# Editing a minibinder against YceD

The target is large ribosomal RNA subunit accumulation protein YceD from Kangiellaceae.

Target sequence: MSSRRFPASLSPNKFVDQGKEIDATLEIDYFERFRQLLNSSKGEIHCKINGERVKDTRTTSLHVALTGEVELVCQGCTEPFMFKLDRQAVLRPVYSEEQMNNAPDDVEPVLVGEDGLDIKSAVEDELILTLPLIPLFGECKELETYQSGELPEETIEQAEKDNPFNALKDLKFD

Starting binder: QRYIDDPKVQQAYLIAARLRKGRPAPRRIYAKNREEAIERAARIYREATGGDEELTEEFRRILRQ

Co-folded model of the target and the binder:
Amino acid sequence: MSSRRFPASLSPNKFVDQGKEIDATLEIDYFERFRQLLNSSKGEIHCKINGERVKDTRTTSLHVALTGEVELVCQGCTEPFMFKLDRQAVLRPVYSEEQMNNAPDDVEPVLVGEDGLDIKSAVEDELILTLPLIPLFGECKELETYQSGELPEETIEQAEKDNPFNALKDLKFD
Amino acid sequence: QRYIDDPKVQQAYLIAARLRKGRPAPRRIYAKNREEAIERAARIYREATGGDEELTEEFRRILRQ
């Protein structure tokens, strides 16, 4: 229903020149690859897209803002939980592999094909990137930390160089 | 070569590809099989983390579960 207003592809130049904006609420099932990483179709995605022309160039940028909640399964206790997502990205339409390779590091280059820019797939990639590779919730985050540190401190000192879990615990891969 | 449509492998590939700045990768991973796809994603991840072998082994372990 709401996903009917979201285009699968668009022309970046026309989108920007016509001052168009996308402000849509999308069902989880609309994003097939993303859905396969979730526990259910519970939740929804709010997607806002606006564009601008990069100053002093013929280049455009598409600003994508994604919010919502989705259901994941905690890998520790196998209980479902709602995961809150909030992602912003800048997509840079490109028309050749040379432009792709020369894009600045602070944008995501997206190749524009014969049928336009595949905005659905690009947004879906950004959604997939919001998800933790190992979902953990509540106590399971804390219990995994304690289980990883079950080794005595004397043993931990001796194995500290070889224990990658210490580095991972400092990263936010939730 | 075939399209590897395993969602977890695709997720991991996207993570690795996005971490590697200045060298865009295709959106989809194609490989002979799932194990080869994991190894390809792991090589990109290793590059992106500056050759951190311990993090790269954990990356592989997660995908082989």

All structures, and all calls on whether an edit strengthens, weakens or preserves binding, are computed rather than measured.

## E54N/L55M

Both edits sit in the binder's helix 3, where E54 has no lasting target contact and L55 grazes the target's P164. Following E54N/L55M, predicted binding is reduced, so the starting design remains the parent. Neither new residue holds on to the target, and the binder shifts, bringing its K21 against target D105. These contacts leave the loss unexplained.

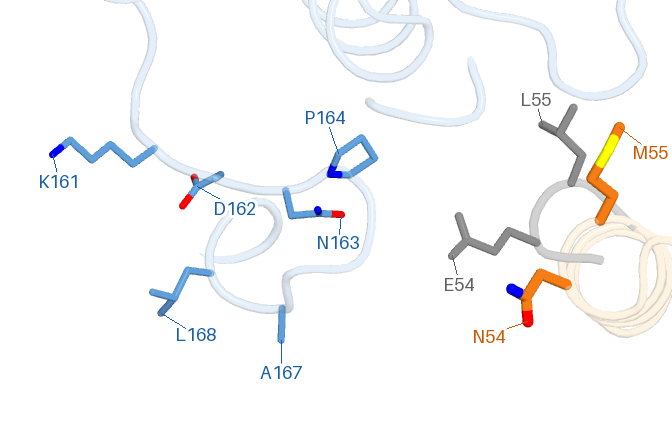
E54N/L55M near target P164, A167 and L168, with old side chains in gray, new ones in orange and target residues in blue. Dashes in these pictures mark polar contacts in a single prediction; a bond that most other predictions lack is treated as absent in the text.

## P7A/R18L

In helix 1, P7 rests on target Q36 and L37. Binder R18 lies against target L129 and forms salt bridges with E108 and E126, despite the positive R87 nearby. The prediction flags a large affinity loss. The mutant cannot be placed reliably, plausibly because leucine offers no charge to the two glutamates, though P7A may contribute.

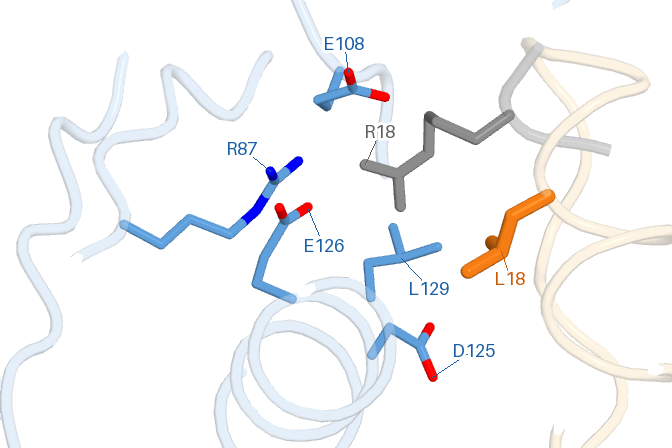
R18L among target R87, E108, E126 and L129.

## K8W/A12V

Helix 1's K8 leans on target L133 and hydrogen bonds to its backbone, while A12 brushes the same leucine. With K8W/A12V installed, the binder is expected to prove far inferior. No dependable binding mode emerges; the added bulk may crowd the target's loop.

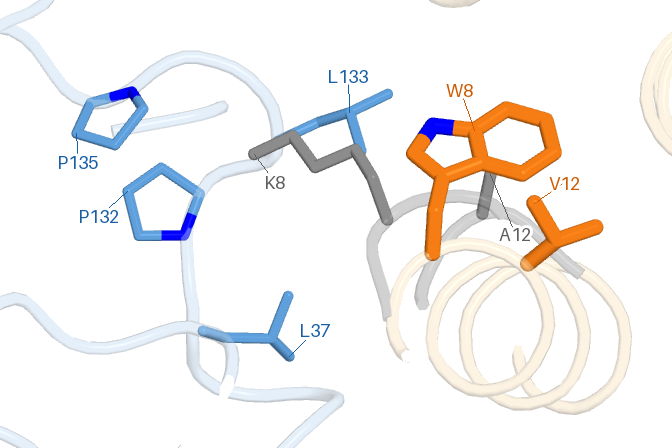
K8W/A12V overlaid on the parent's pose, beside target L37, P132 and L133.

## Y3W/P7L/K21M/Y45D

Loop residues Y3 and K21 skim target R33 and D105 respectively, P7 meets target Q36 and L37, and helix 2's Y45 has no stable partner. The computed binding verdict is strongly unfavorable. With the mutant's placement uncertain, the contacts cannot tell us which edit matters.

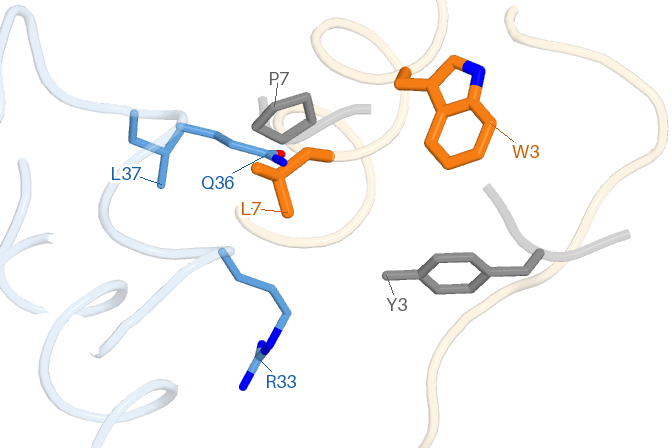
Y3W/P7L overlaid on the parent's pose, with target R33, Q36 and L37.

## I15L/T49V

I15, in helix 1, only just reaches target L129 and L133, and helix 2's T49 makes no consistent contact. From what the model says, I15L/T49V likely enhances binding, and it becomes the parent.

L15 nestles against target L129, L168 and L171. Binder Y45 and F59 also gain contact with target L168, and binder R28 with target R33. Leucine branches farther from the backbone than isoleucine, which may suit this hydrophobic patch, although T49V could help indirectly.

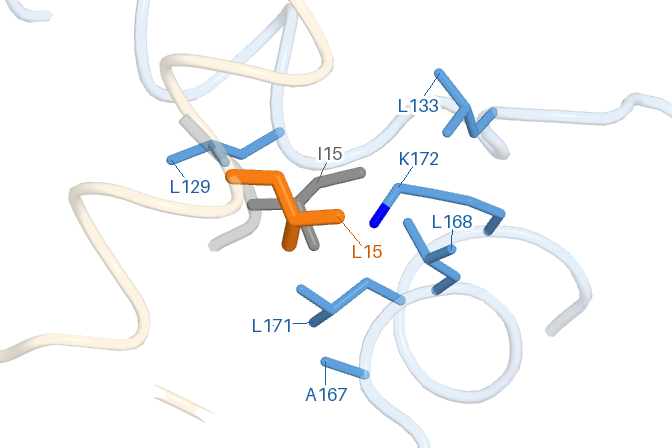
I15L with target L129, L133, L168 and L171.

## L15D/F59Y

L15 sits among the target's leucines, and helix 3's F59 touches one of them, L168. Following these edits, modelled binding is sharply reduced. No trustworthy pose is found. Burying aspartate's charge is probably costly, and tyrosine's hydroxyl may add to the penalty.

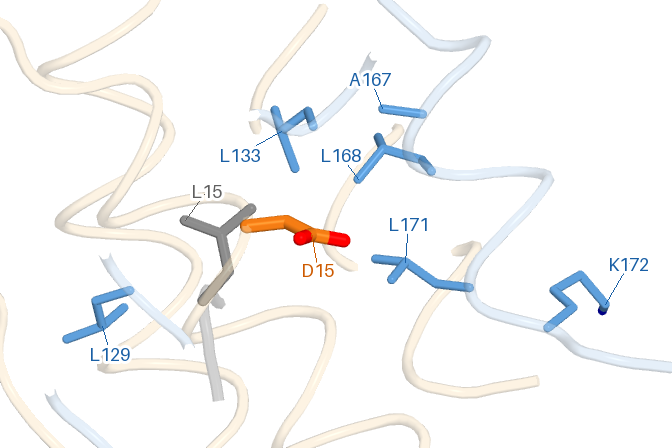
L15D facing target L129, L133, L168 and L171.

## D5E/L15Q/R28E

Besides L15 in the leucine patch, this mutant changes two loop residues: D5 grazes target Q36, and R28 lies against target R33 while pairing with D125. The model flags a possible steep drop in affinity.

In a shifted pose, Q15 keeps target L129 and hydrogen bonds to the L131 backbone, but gives up L168 and L171. Binder F59 also leaves target L168, and E28 finds no partner. The new hydrogen bond apparently cannot repay the lost packing and salt bridge.

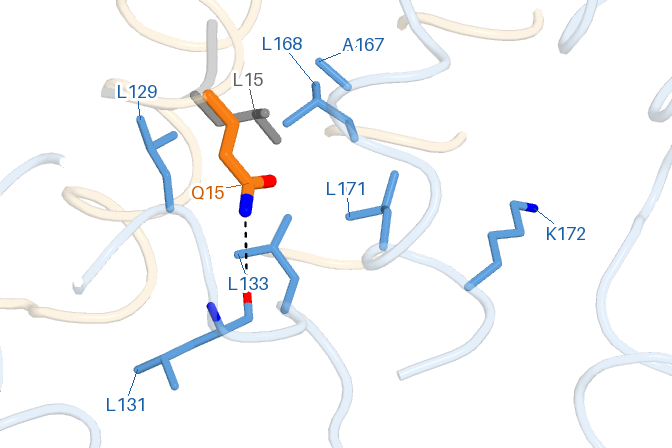
L15Q with target L129, L131, L168 and L171.

## K8V/A12V/L14I/R27K

K8 and A12 both contact target L133, and helix 1's L14 lies across target D125, I128 and L129. Loop residue R27 touches target A122 and forms a salt bridge with D125. With these edits installed, the binder is predicted to be much poorer. Its pose is unresolved, but valine and isoleucine branch next to the backbone, so together they may strain helix 1.

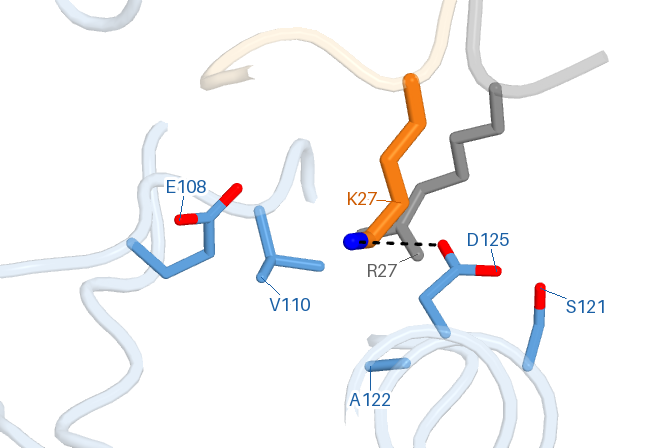
R27K near target S121, A122 and D125.

## Q11S/L15I/P24V

Helix 1's Q11 fits among target L37, I128 and L133 and hydrogen bonds to the L131 backbone. L15 occupies the leucine patch, and loop residue P24 meets target N101. The predicted verdict on binding is heavily unfavorable, with no clear docking position. Serine is probably too short to replace glutamine, and L15I reverses part of an earlier favorable pair.

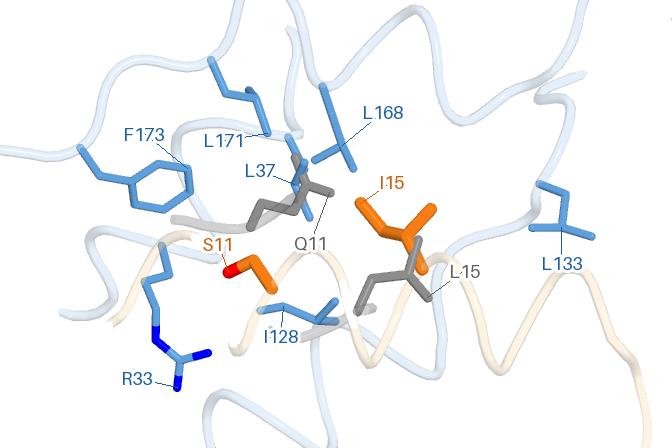
Q11S/L15I with target L37, I128, L133 and L168.

## A12D/L19F/R28Q/Q65A

A12 rests on target L133, and helix 1's L19 brushes target L171. R28 pairs with target D125, while the terminal Q65 hydrogen bonds to target Q75. According to the model, this mutant likely diminishes binding greatly. It has no reliable pose; removing polar partners while putting a charge beside a leucine could be responsible.

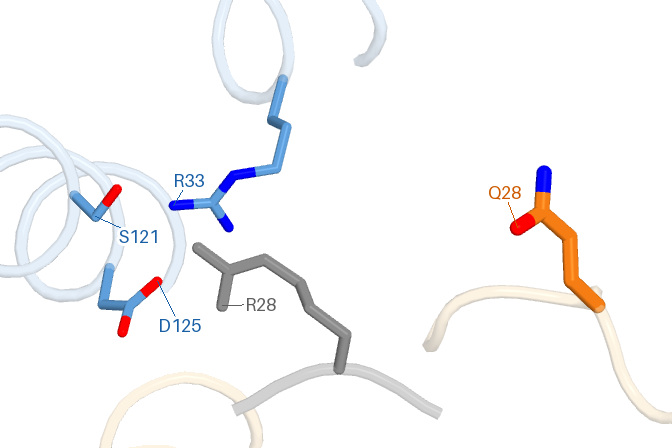
R28Q overlaid on the parent's pose, near target R33, S121 and D125.

## Q10N/K21R/P24E/R40K

In the loop after helix 1, K21 hydrogen bonds to the backbone of target D105, and P24 touches target N101. The helical Q10 and R40 lack lasting contacts. Following these edits, predicted binding is enhanced, and all four pass into the new parent.

R21 hydrogen bonds to the backbone of target P104 and V107 and forms a salt bridge with E108, while E24 settles on target M100. As the pose shifts, binder R23 gains a backbone hydrogen bond to target N101, R27 reaches target S121 and nears R33, and binder R28 leaves that arginine. R21's broad charged tip can serve several acceptors at once, a plausible but unisolated source of the gain.

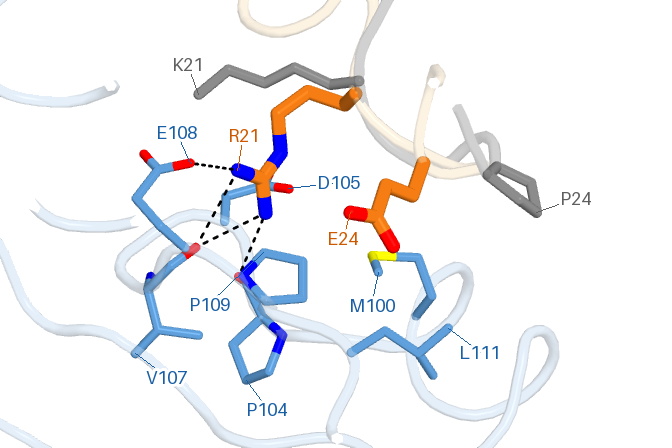
K21R/P24E with target M100, P104, V107 and E108.

## R18Y/R27L

R18 bridges target E108 and E126, and R27 pairs with target D125. The computed flag here is a major affinity loss. Y18 still lies against target E108 and L129 but cannot form salt bridges, and L27 disengages. The binder moves, and its R21 loses the bridge to target E108. Binder R23 picks up both glutamates, apparently without making up for the original charge pairs.

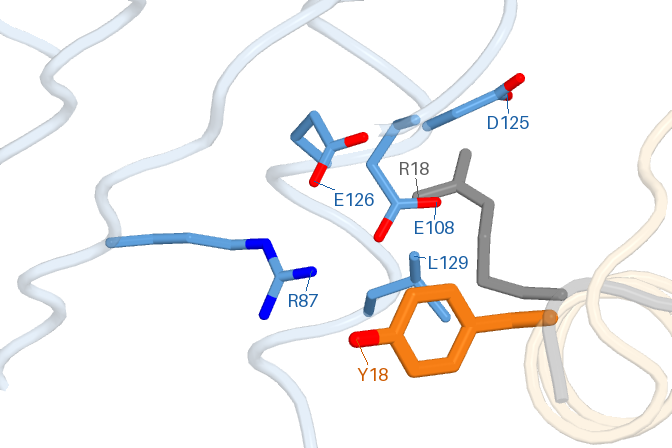
R18Y among target R87, E108, E126 and L129.

## V9I/A12G/A42V

A12 now only skims target L133, while V9 in helix 1 and A42 in helix 2 have no regular target contact. With V9I/A12G/A42V installed, the binder is expected to prove superior, and it takes over as parent.

The edited positions gain no contacts, but binder L15 regains its packing against target L129. Subtle repacking within the binder may seat helix 1 better; the contacts alone do not settle the cause.

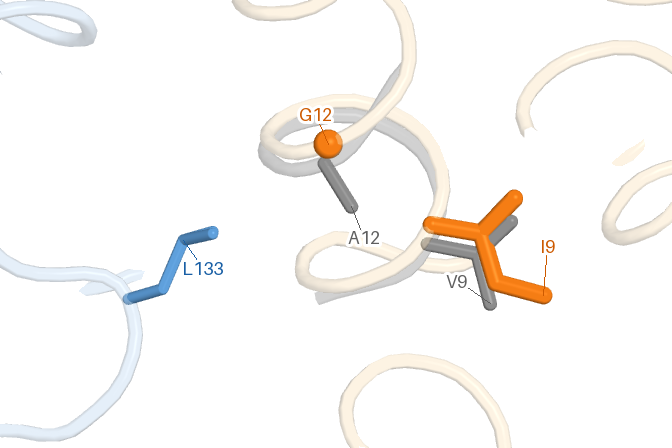
V9I/A12G with target L133.

## L19E/L55M/E58W

L19 leans on target L171; in helix 3, L55 grazes target A167 and E58 rests on target P164. The modelled binding verdict is roughly neutral, so the parent stays. M55 reaches target L168 and W58 reaches L133, but E19 lets go of target L171 and binder Y45 loses L168. The gains and losses may simply cancel.

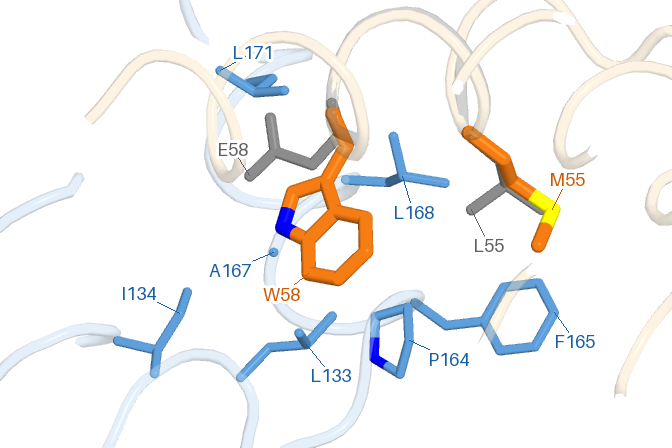
L55M/E58W with target L133, P164, A167 and L168.

## R18L/I62M

R18 holds its salt bridges to target E108 and E126, and helix 3's I62 sits against target I134. From what the model says, R18L/I62M likely weakens binding severely. No convincing complex forms, which again suggests that position 18 needs its charge, though I62M is not tested alone.

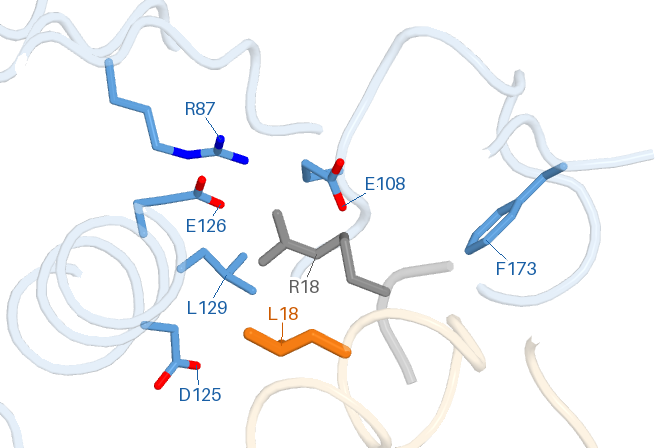
R18L beside target E108, D125, E126 and L129.

## L15Q/R18K/R21H/E58D

L15 contacts target L129, L133 and L171, R18 and R21 share target E108, and E58 touches target P164. Following these edits, computed binding is greatly reduced.

Q15 trades its packing for a hydrogen bond to the backbone of target L131. K18 keeps the bridge to target E108 but loses E126 and L129, H21 detaches, and D58 merely brushes target F165. The shifted pose also costs binder L14 and E24 some packing. Positive charge alone may not replace arginine's reach, though the other edits cloud that comparison.

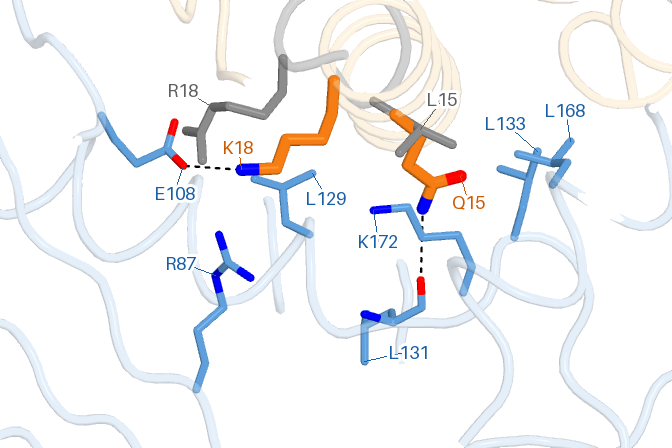
L15Q/R18K with target R87, E108, L129 and L131.

## R18L/R27E/Y45D/R61Y

R18 and R27 pair with the target's acidic residues, Y45 lies on target L168, and helix 3's R61 has no persistent contact. With these edits installed, the binder is predicted to be far weaker, and the parent stands. The mutant's placement is uncertain, but the chemistry looks mismatched: L18 cannot bridge the glutamates, E27 may repel target D125, and D45 would bring charge to a leucine.

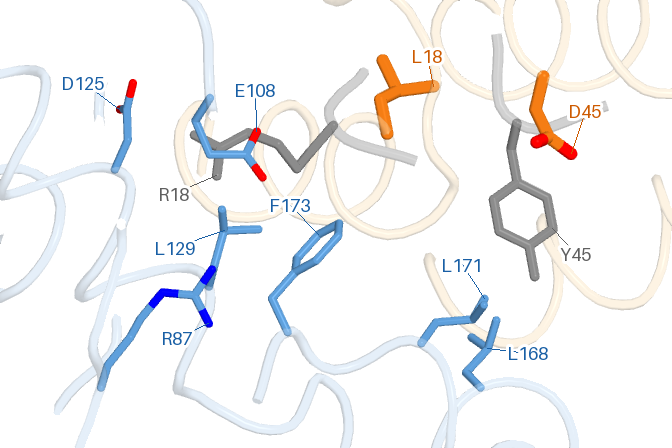
R18L/Y45D overlaid on the parent's pose, with target E108, L129, L168 and L171.

## The resulting design

The best design combines I15L/T49V, Q10N/K21R/P24E/R40K and V9I/A12G/A42V. It is predicted to bind far better than the start, with a confidently modelled interface.

Final sequence: QRYIDDPKINQGYLLAARLRRGREAPRRIYAKNREEAIEKAVRIYREAVGGDEELTEEFRRILRQ

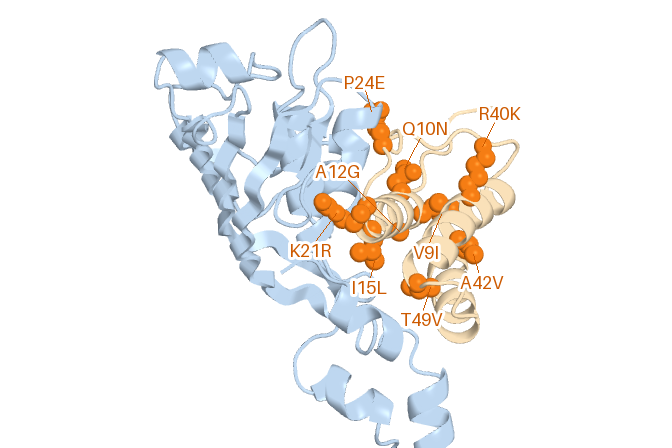
The whole final complex, with the target in pale blue, the binder in pale orange and side chains that differ from the start as orange spheres.

## What YceD wants from a binder

The predictions favor an interface built around helix 1. Binder L14 and L15 cover a hydrophobic surface formed by target I128, L129, L133 and L171, with Y45 and F59 adding aromatic contacts to target L168. Position 15 appears to prefer leucine, since every mutant replacing it with aspartate, glutamine or isoleucine fares far worse. Long polar side chains at binder K8 and Q11 supply hydrogen bonds to the target's backbone from L131 to L133.

Beside that surface, the predictions favor arginines facing acids: binder R18 for target E108 and E126, R21 for target E108 and the nearby backbone, and R27 for target D125.

They disfavor replacing those arginines, putting polar groups at position 15, and enlarging position 12 beyond alanine, while positions 19, 55 and 58 tolerate at least one joint change. Because every mutant carries several edits, each of these preferences remains an inference.